# Fitting a Nanobody to the Helical Face of VapC

How does a protein grip a surface that is both oily and charged? This site on the bacterial ribonuclease VapC is mostly helical, with leucines, valines and phenylalanines lying among glutamates, an arginine and a histidine. A binder must cover the nonpolar groups without stripping water from polar ones and leaving them unpartnered.

Target sequence: MRVVFDTNVLVAALVFPGGQGEAALRRIIEERDELVLSRPILDELLGVLARKFSRDAEELAHVAVFLGELAITVRPGRRLKVLKDDPDNRVLECAVAGRAHAIVTGDRALLALGEFRGVRVVSLRDYLGV

Starting nanobody: EVKLVESGGGLVQPGGSLRLSCAASGFNFLLSPLAWYRQTPGKQRDLVADITPSGRTNYGDSVKGRFTISRDNTKNTVYLQMNSLKPEDTAVYYCTARRIFSPGRGDGYYSWGQGTQVTVSS

Predicted structure:
């Protein structure tokens, strides 16, 4: 199925080996599911990585190339204002533009939606079936 | 703790084949580019082949067309298939992974394993 990972799921997958984030990313790498990505999500991810984990431009460029090759990148057409936290709206826009089946997130505001325009919002635990 | 364990080396005739394996643990294998290097006594380690997380490969000029690098992300293992071996391929072969998000380090690679000896002799 087509899935969107929010920024924190992507951070967990890239930074912390052996966790649920890595397990979720394995499903994409093993071609069991397809990752949908957008420029706004990628930019937020790179910003978080740069501020909290690494200022090495080569490492950040490597992440961008890796995700760009791995994911289906979409360009959302319309900005949404569904949630107070604007980065969460970028996740919804990505999911709509990519016709995703699910959003995988730990964010309570996103999870509280349950579903948005036919896109299920699920936790990382529920995505992995644990 | 990062572990990289090479195996599969040995003595082989010119024109022969070997397959090297490297079992990895303790780091973000899925994100990490993997590489094989080789070293003869008294010389620096030379890049043999590398492979990105998405499976793109590069080869040193002297091995291109003869060697194939691959990775198995379900087993956290990288391989080097070596065909048409020549005496100049005799070396200790090391696997390594590019370090990602290791604060304060700029050398680009994790620790190296013990290596595995490949000897090509008539």

Every structure and outcome here comes from a structural model, so the effects are plausible predictions that no experiment has checked. Residues are numbered sequentially along each chain, not by an antibody scheme. Each round mutates the working design, meaning the best so far, in its binding loops: CDR1, CDR2 and CDR3.

## CDR1 and CDR3 around the target's Leu14 and Val15

Round 1. In CDR1, the binder's Asn28 hydrogen-bonds to the backbone of target Leu14. Does the nanobody attach better after N28L?

Prediction: No, it attaches less well, and the model cannot place it reliably. Leucine is similar in size to asparagine, but its side chain cannot hydrogen-bond, which probably explains the loss.

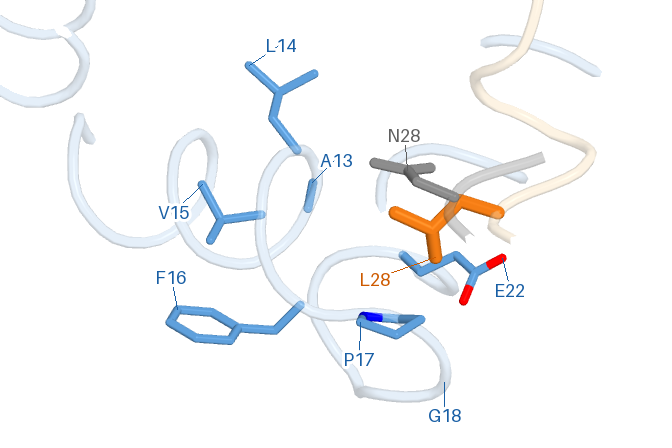
N28L near target Leu14 and Glu22, with the old side chain gray, the new one orange and target residues blue. Throughout, dashed lines are the polar contacts of just the one model drawn; only those that persist from model to model count as bonds in the text.

Round 2. The binder's Leu31, also in CDR1, rests against target Leu14 and Phe66. If our budget covers only improvements, does L31Q qualify?

Prediction: It does not; modelled binding goes down, and no dependable arrangement emerges. A polar amide is likely a poor substitute for hydrocarbon beside those oily side chains.

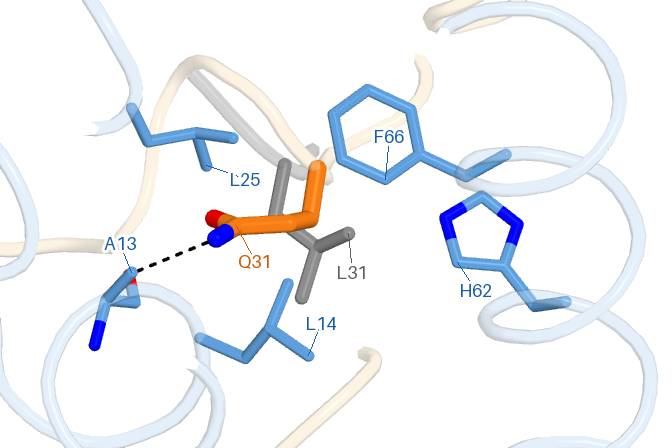
L31Q beside target Leu14, Leu25 and Phe66.

Round 3. In CDR3, Arg98 forms a salt bridge with target Glu58, while Phe101 nestles among target Val15, Leu49, Phe53, Ser54 and Val63. Should we worry about R98D with F101Y?

Prediction: Yes, binding is expected to worsen, and the new contacts are uncertain. Aspartate may repel target Glu58, and tyrosine may bury an unpartnered hydroxyl, but we cannot separate the two effects.

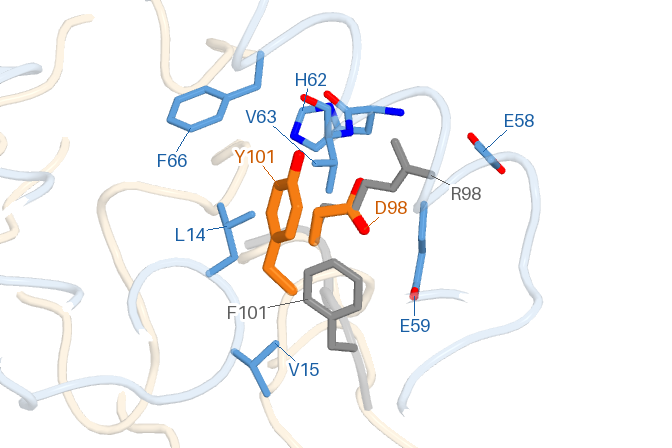
R98D and F101Y, overlaid on the working design's pose, near target Val15, Glu58 and Val63.

Round 4. We still hold the starting design, with its Asn28 bonded to the backbone of target Leu14. What affinity change do we expect from N28S?

Prediction: An increase, and this becomes the working design. Ser28 hydrogen-bonds to target Glu22 instead. Elsewhere, the binder's Arg98 gains a hydrogen bond to target His62 and its Ile100 meets target Val63, while its Leu31 and Ser54 lose packing against target Leu14 and Glu69, respectively. A small hydroxyl group suits a carboxylate, and the change of partner may let the other loops settle differently.

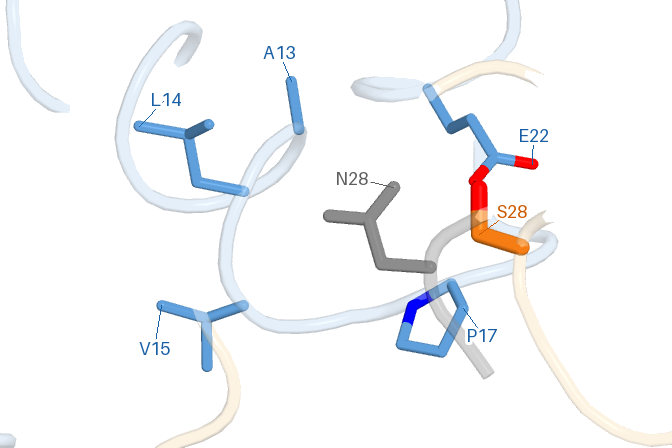
N28S with target Leu14, Pro17 and Glu22.

## CDR3 and its neighbors, from target Phe53 to Phe66

Round 5. The binder's Ser28 bonds to target Glu22, its Arg98 bonds to and leans on target His62, and its Pro103 lies against target Phe53. Do S28T, R98G and P103W together improve attachment?

Prediction: No, the nanobody attaches far less well, with no trustworthy placement. Glycine removes a contacting side chain, while threonine and tryptophan add bulk. Any of these could be responsible.

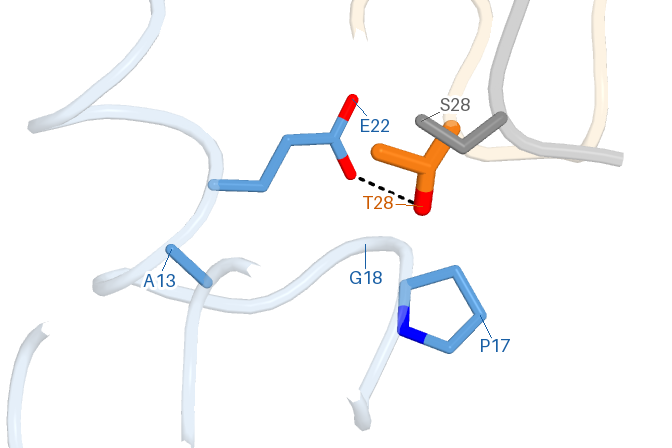
S28T near target Ala13, Pro17 and Glu22.

Round 6. The binder's Ile100 sits against target His62, Val63 and Phe66. Does I100F earn a place in a budget reserved for better binders?

Prediction: It does not; computed binding falls. Phe100 keeps those partners and adds target Leu14, but the nanobody shifts. Its Pro33 meets target His62, its Phe101 trades target Phe53 and Ser54 for Leu14 and Arg55, and its Pro103 leaves target Phe53. The larger ring seems to gain contact by displacing its neighbors.

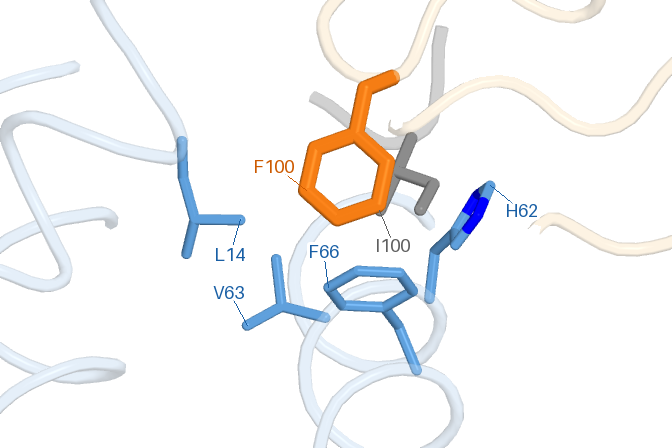
I100F among target Leu14, His62, Val63 and Phe66.

Round 7. The binder's Ser28 bonds to target Glu22, its Leu30 touches target Arg26 and Ile29, and its Phe101 fills the pocket around target Leu49 and Phe53. Might S28D, L30I and F101P wreck binding?

Prediction: Yes, binding should worsen greatly, and the model settles on no clear complex. Aspartate would face another negative charge, and proline removes the aromatic ring while constraining the loop. The milder L30I cannot be judged in this company.

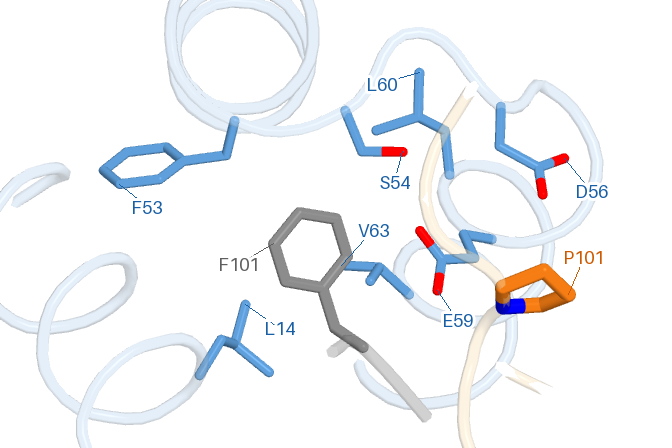
F101P, overlaid on the working design's pose, near target Phe53, Glu59 and Val63.

Round 8. The binder's Phe101 occupies that same pocket, whereas Tyr109, further along CDR3, has no lasting target contact. How should affinity change with F101D and Y109N?

Prediction: A large decrease, with no reliable contacts to inspect. Putting a charge into a mostly oily pocket beside target Glu59 is the likelier cause, although Y109N could disturb the loop's shape.

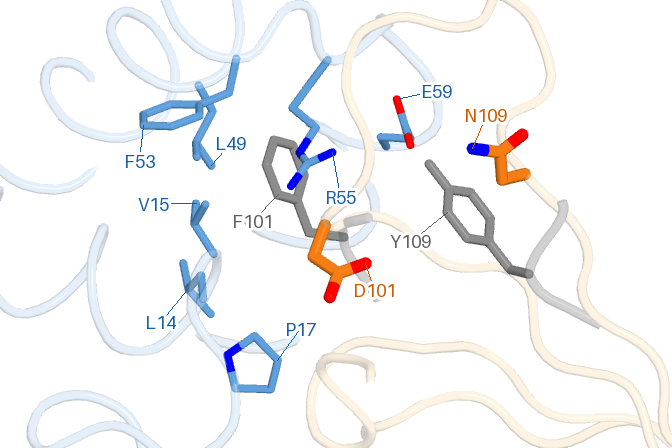
F101D and Y109N with target Val15, Leu49, Phe53 and Glu59.

Round 9. The binder's Leu31 now only grazes the target, around Leu25 and Phe66. In CDR2, Arg56 pairs with target Glu69, and in CDR3, Phe101 remains in its pocket. Is attachment better with L31M, R56K and F101V?

Prediction: No, it is much poorer, and the binding geometry is unresolved. Methionine stays nonpolar and lysine stays positive, so suspicion falls on valine being too small for the pocket, though this round does not isolate it.

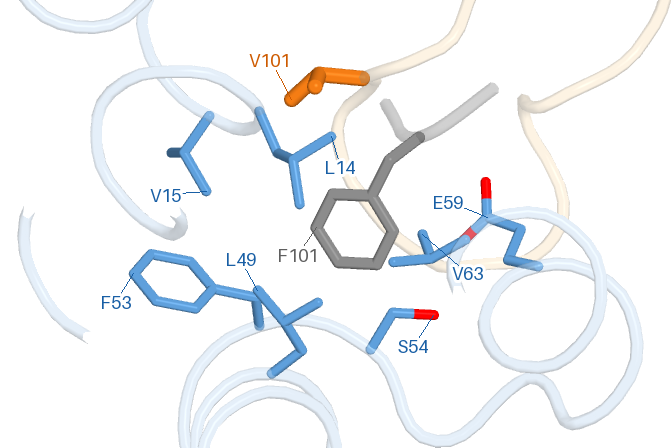
F101V, overlaid on the working design's pose, among target Val15, Leu49, Phe53 and Val63.

## CDR1 along the target's helices

Round 10. The binder's Ser28 still bonds to target Glu22, and its Leu30 lies on target Arg26 and Ile29. Is S28N with L30P worth paying for?

Prediction: It is not; modelled binding drops, and the nanobody's position is uncertain. Asparagine reverses the mutation from round 4, while proline may both bend the loop and lose leucine's reach.

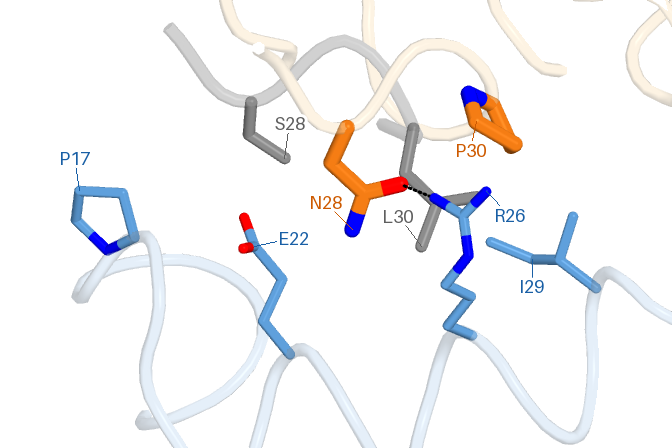
S28N and L30P near target Glu22, Arg26 and Ile29.

Round 11. While the binder's Leu30 contacts target Arg26 and Ile29, its Pro33 has no consistent partner. Should L30I with P33D worry us?

Prediction: No, it should greatly enhance binding, and both mutations enter the working design. Ile30 keeps the old contacts and adds target Glu22, and Asp33 hydrogen-bonds to target His62. The backbone of the binder's Ile100 also bonds to that histidine, and its Leu31 packs against target Leu25. Giving the histidine polar partners is an attractive explanation, but isoleucine's fit may contribute too.

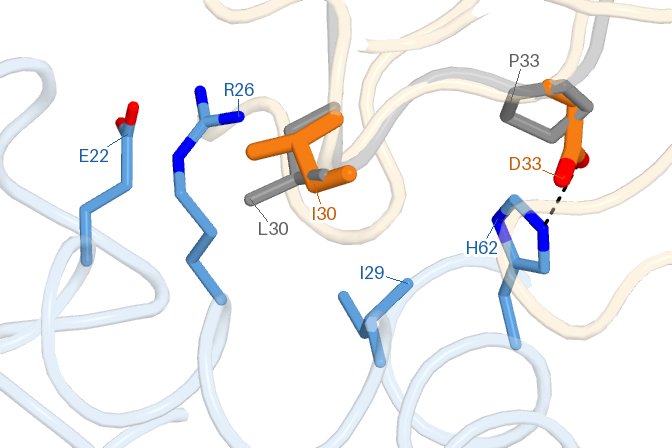
L30I and P33D with target Glu22, Arg26, Ile29 and His62.

## CDR2 beside the target's Glu69

Round 12. The binder's Ser54 hydrogen-bonds to target Glu69. What affinity change would you expect from S54N?

Prediction: None to speak of, so serine stays. Asn54 gives up the hydrogen bond and rests against target Phe66, apparently an even trade.

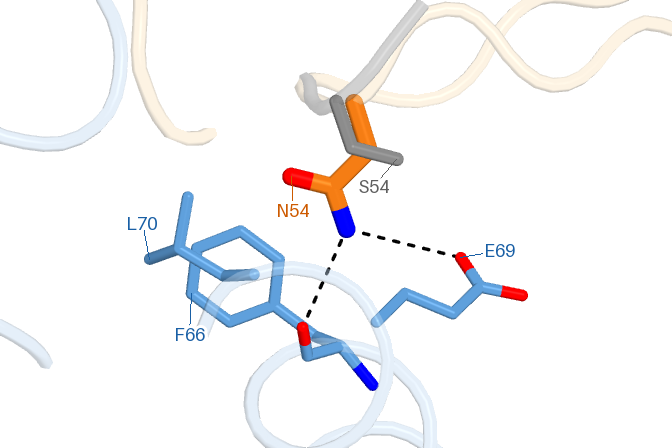
S54N beside target Phe66, Glu69 and Leu70.

Round 13. The binder's Ser54 thus keeps its bond to target Glu69. Its Ile100 touches target His62, Val63 and Phe66, and its Pro103 touches target Phe53. Does it attach better after S54V, I100V and P103A?

Prediction: Yes, it attaches better, and all three are carried forward. Val54 packs against target Phe66, Glu69 and Leu70. Val100 stops packing against target His62 but keeps the backbone bond to it and the other contacts. Ala103 only brushes target Phe53 and Glu59, while the binder's Ser102 gains backbone and side-chain hydrogen bonds to that glutamate. Better nonpolar coverage by CDR2 could be the reason, as could a CDR3 freed from proline's constraint.

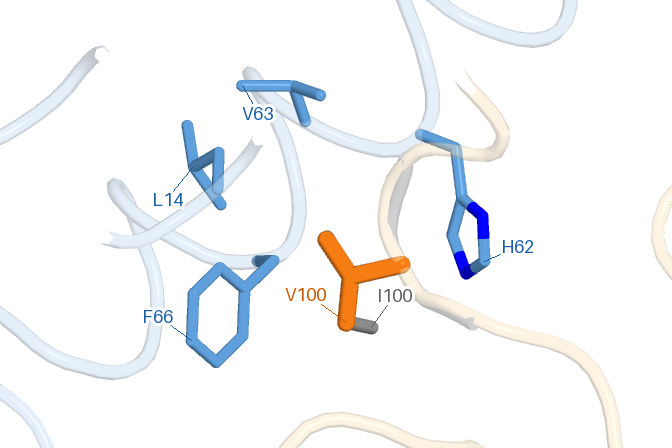
I100V with target His62, Val63 and Phe66.

## The charged rim and the helices beneath it

Round 14. The binder's Arg56 and Arg98 form salt bridges with target Glu69 and Glu58, respectively, and its Ser102 bonds to target Glu59. Do R56K, R98H and S102K together merit our budget?

Prediction: They do not; computed binding falls sharply. Lys56 keeps its salt bridge, and Lys102 keeps the backbone bond while pairing with target Asp56, but His98 loses target Glu58 and scarcely reaches target His62. The nanobody shifts, making new contacts with target Leu14 and Arg55 but breaking the bond between its Asp33 and target His62. A new salt bridge apparently cannot repay the disruption.

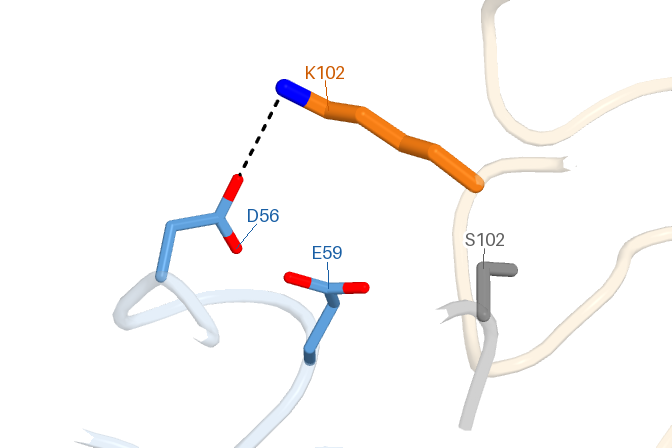
S102K near target Asp56 and Glu59.

Round 15. The binder's Ile30 lies across target Glu22, Arg26 and Ile29, and its Arg98 engages target Glu58 and His62. Is there cause to fear I30W with R98K?

Prediction: No, the pair seems to leave binding alone, and the working design is unchanged. Trp30 additionally reaches target Leu25, while Lys98 has no stable partner. The binder's Arg99 gains bonds to the backbone of target Ala13 and Leu14 and packs against target Pro17, but its Val100 loses hold of target His62 and Val63. Gains and losses may cancel.

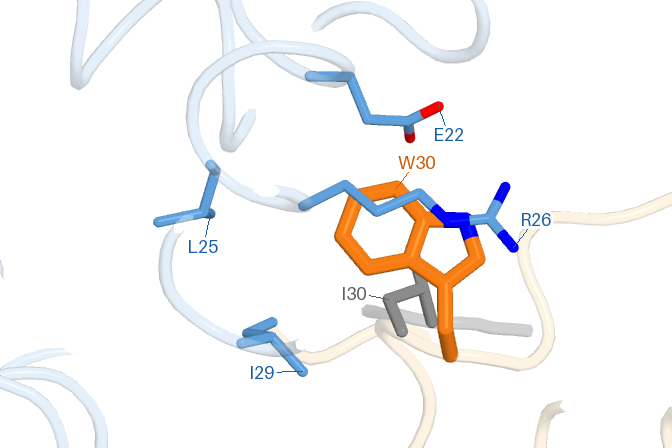
I30W against target Glu22, Leu25, Arg26 and Ile29.

Round 16. The binder's Arg98 pairs with target Glu58 and lies against target His62. What should R98L alone do to affinity?

Prediction: Decrease it. Leu98 still touches the histidine but cannot form the salt bridge, which suggests that arginine's charged tip contributes something packing does not replace.

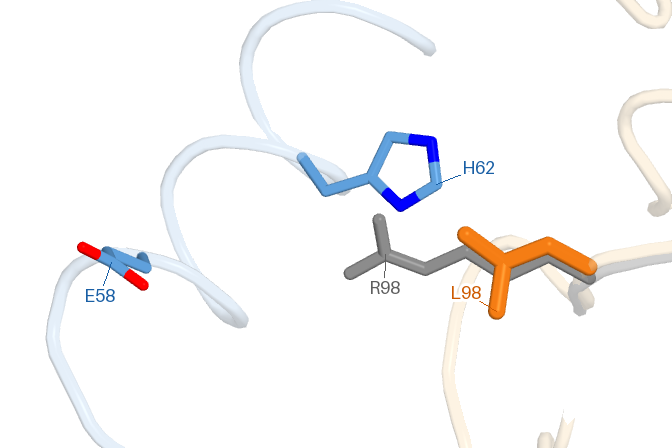
R98L beside target Glu58 and His62.

Round 17. The binder's Val100 contacts target Val63 and Phe66, with a backbone bond to target His62. Does V100I improve attachment?

Prediction: No, it is about as before, so valine stays. Ile100 adds packing against the histidine, and the binder's Arg99 and Ala103 settle against target Pro17 and Phe53, respectively. These extra contacts bring no evident benefit, suggesting that the gain in round 13 owes more to S54V, P103A or both.

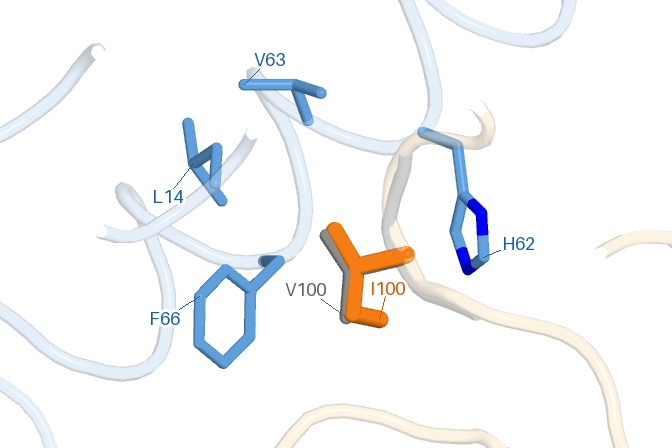
V100I among target Leu14, His62, Val63 and Phe66.

Round 18. The binder's Ile30 covers target Glu22, Arg26 and Ile29, while its Arg99 only skims target Pro17 and His62. Does I30Q with R99L qualify for our budget?

Prediction: It does not; modelled binding goes far down, with no convincing placement. Glutamine may suit the patch at target Ile29 poorly, and losing arginine removes a positive charge near an acidic surface. The contacts cannot tell us which matters more.

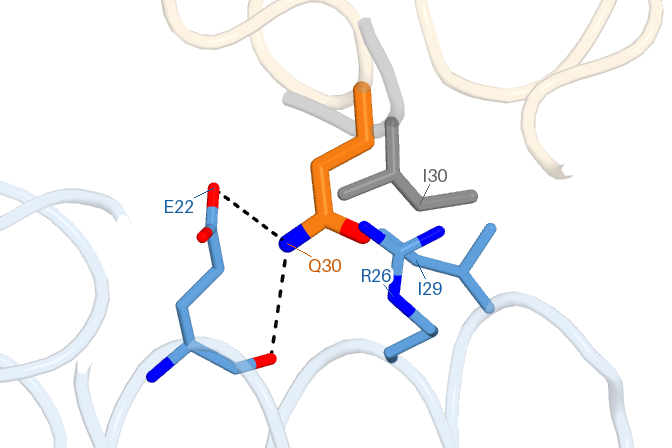
I30Q near target Glu22, Arg26 and Ile29.

## The whole interface

The best design is the one from round 13, carrying N28S, L30I, P33D, S54V, I100V and P103A. It is predicted to bind far better than the start, and its interface is modelled with confidence.

Final sequence: EVKLVESGGGLVQPGGSLRLSCAASGFSFILSDLAWYRQTPGKQRDLVADITPVGRTNYGDSVKGRFTISRDNTKNTVYLQMNSLKPEDTAVYYCTARRVFSAGRGDGYYSWGQGTQVTVSS

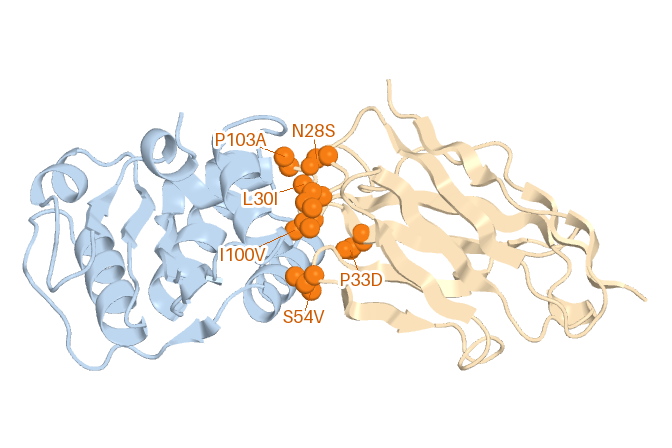
The final complex, with the target pale blue, the binder pale orange and side chains that differ from the start as orange spheres.

So what does this target want? The predictions favor a nonpolar center built around the binder's Phe101, in the pocket lined by target Leu14, Val15, Leu49, Phe53 and Val63. Every variant replacing it fares worse, though none changes it alone. They also favor valine or isoleucine at binder position 100, with the binder's Leu31, Pro53 and Val54 gathered around target Phe66. Binder position 30 appears to suit a substantial nonpolar side chain such as isoleucine.

Around that center, the predictions favor well-matched polar groups on the binder: Ser28 for target Glu22, Asp33 for target His62, Ser102 for target Glu59, and Arg56 and Arg98 for target Glu69 and Glu58. Of these, only Ser28 and Arg98 are supported by single mutations.

The predictions argue against leucine at binder positions 28 and 98, glutamine at 31 and phenylalanine at 100, and more tentatively against anything small or polar at 101. Added contacts alone are no guide to better predicted binding, especially when they move the loops away from their existing partners.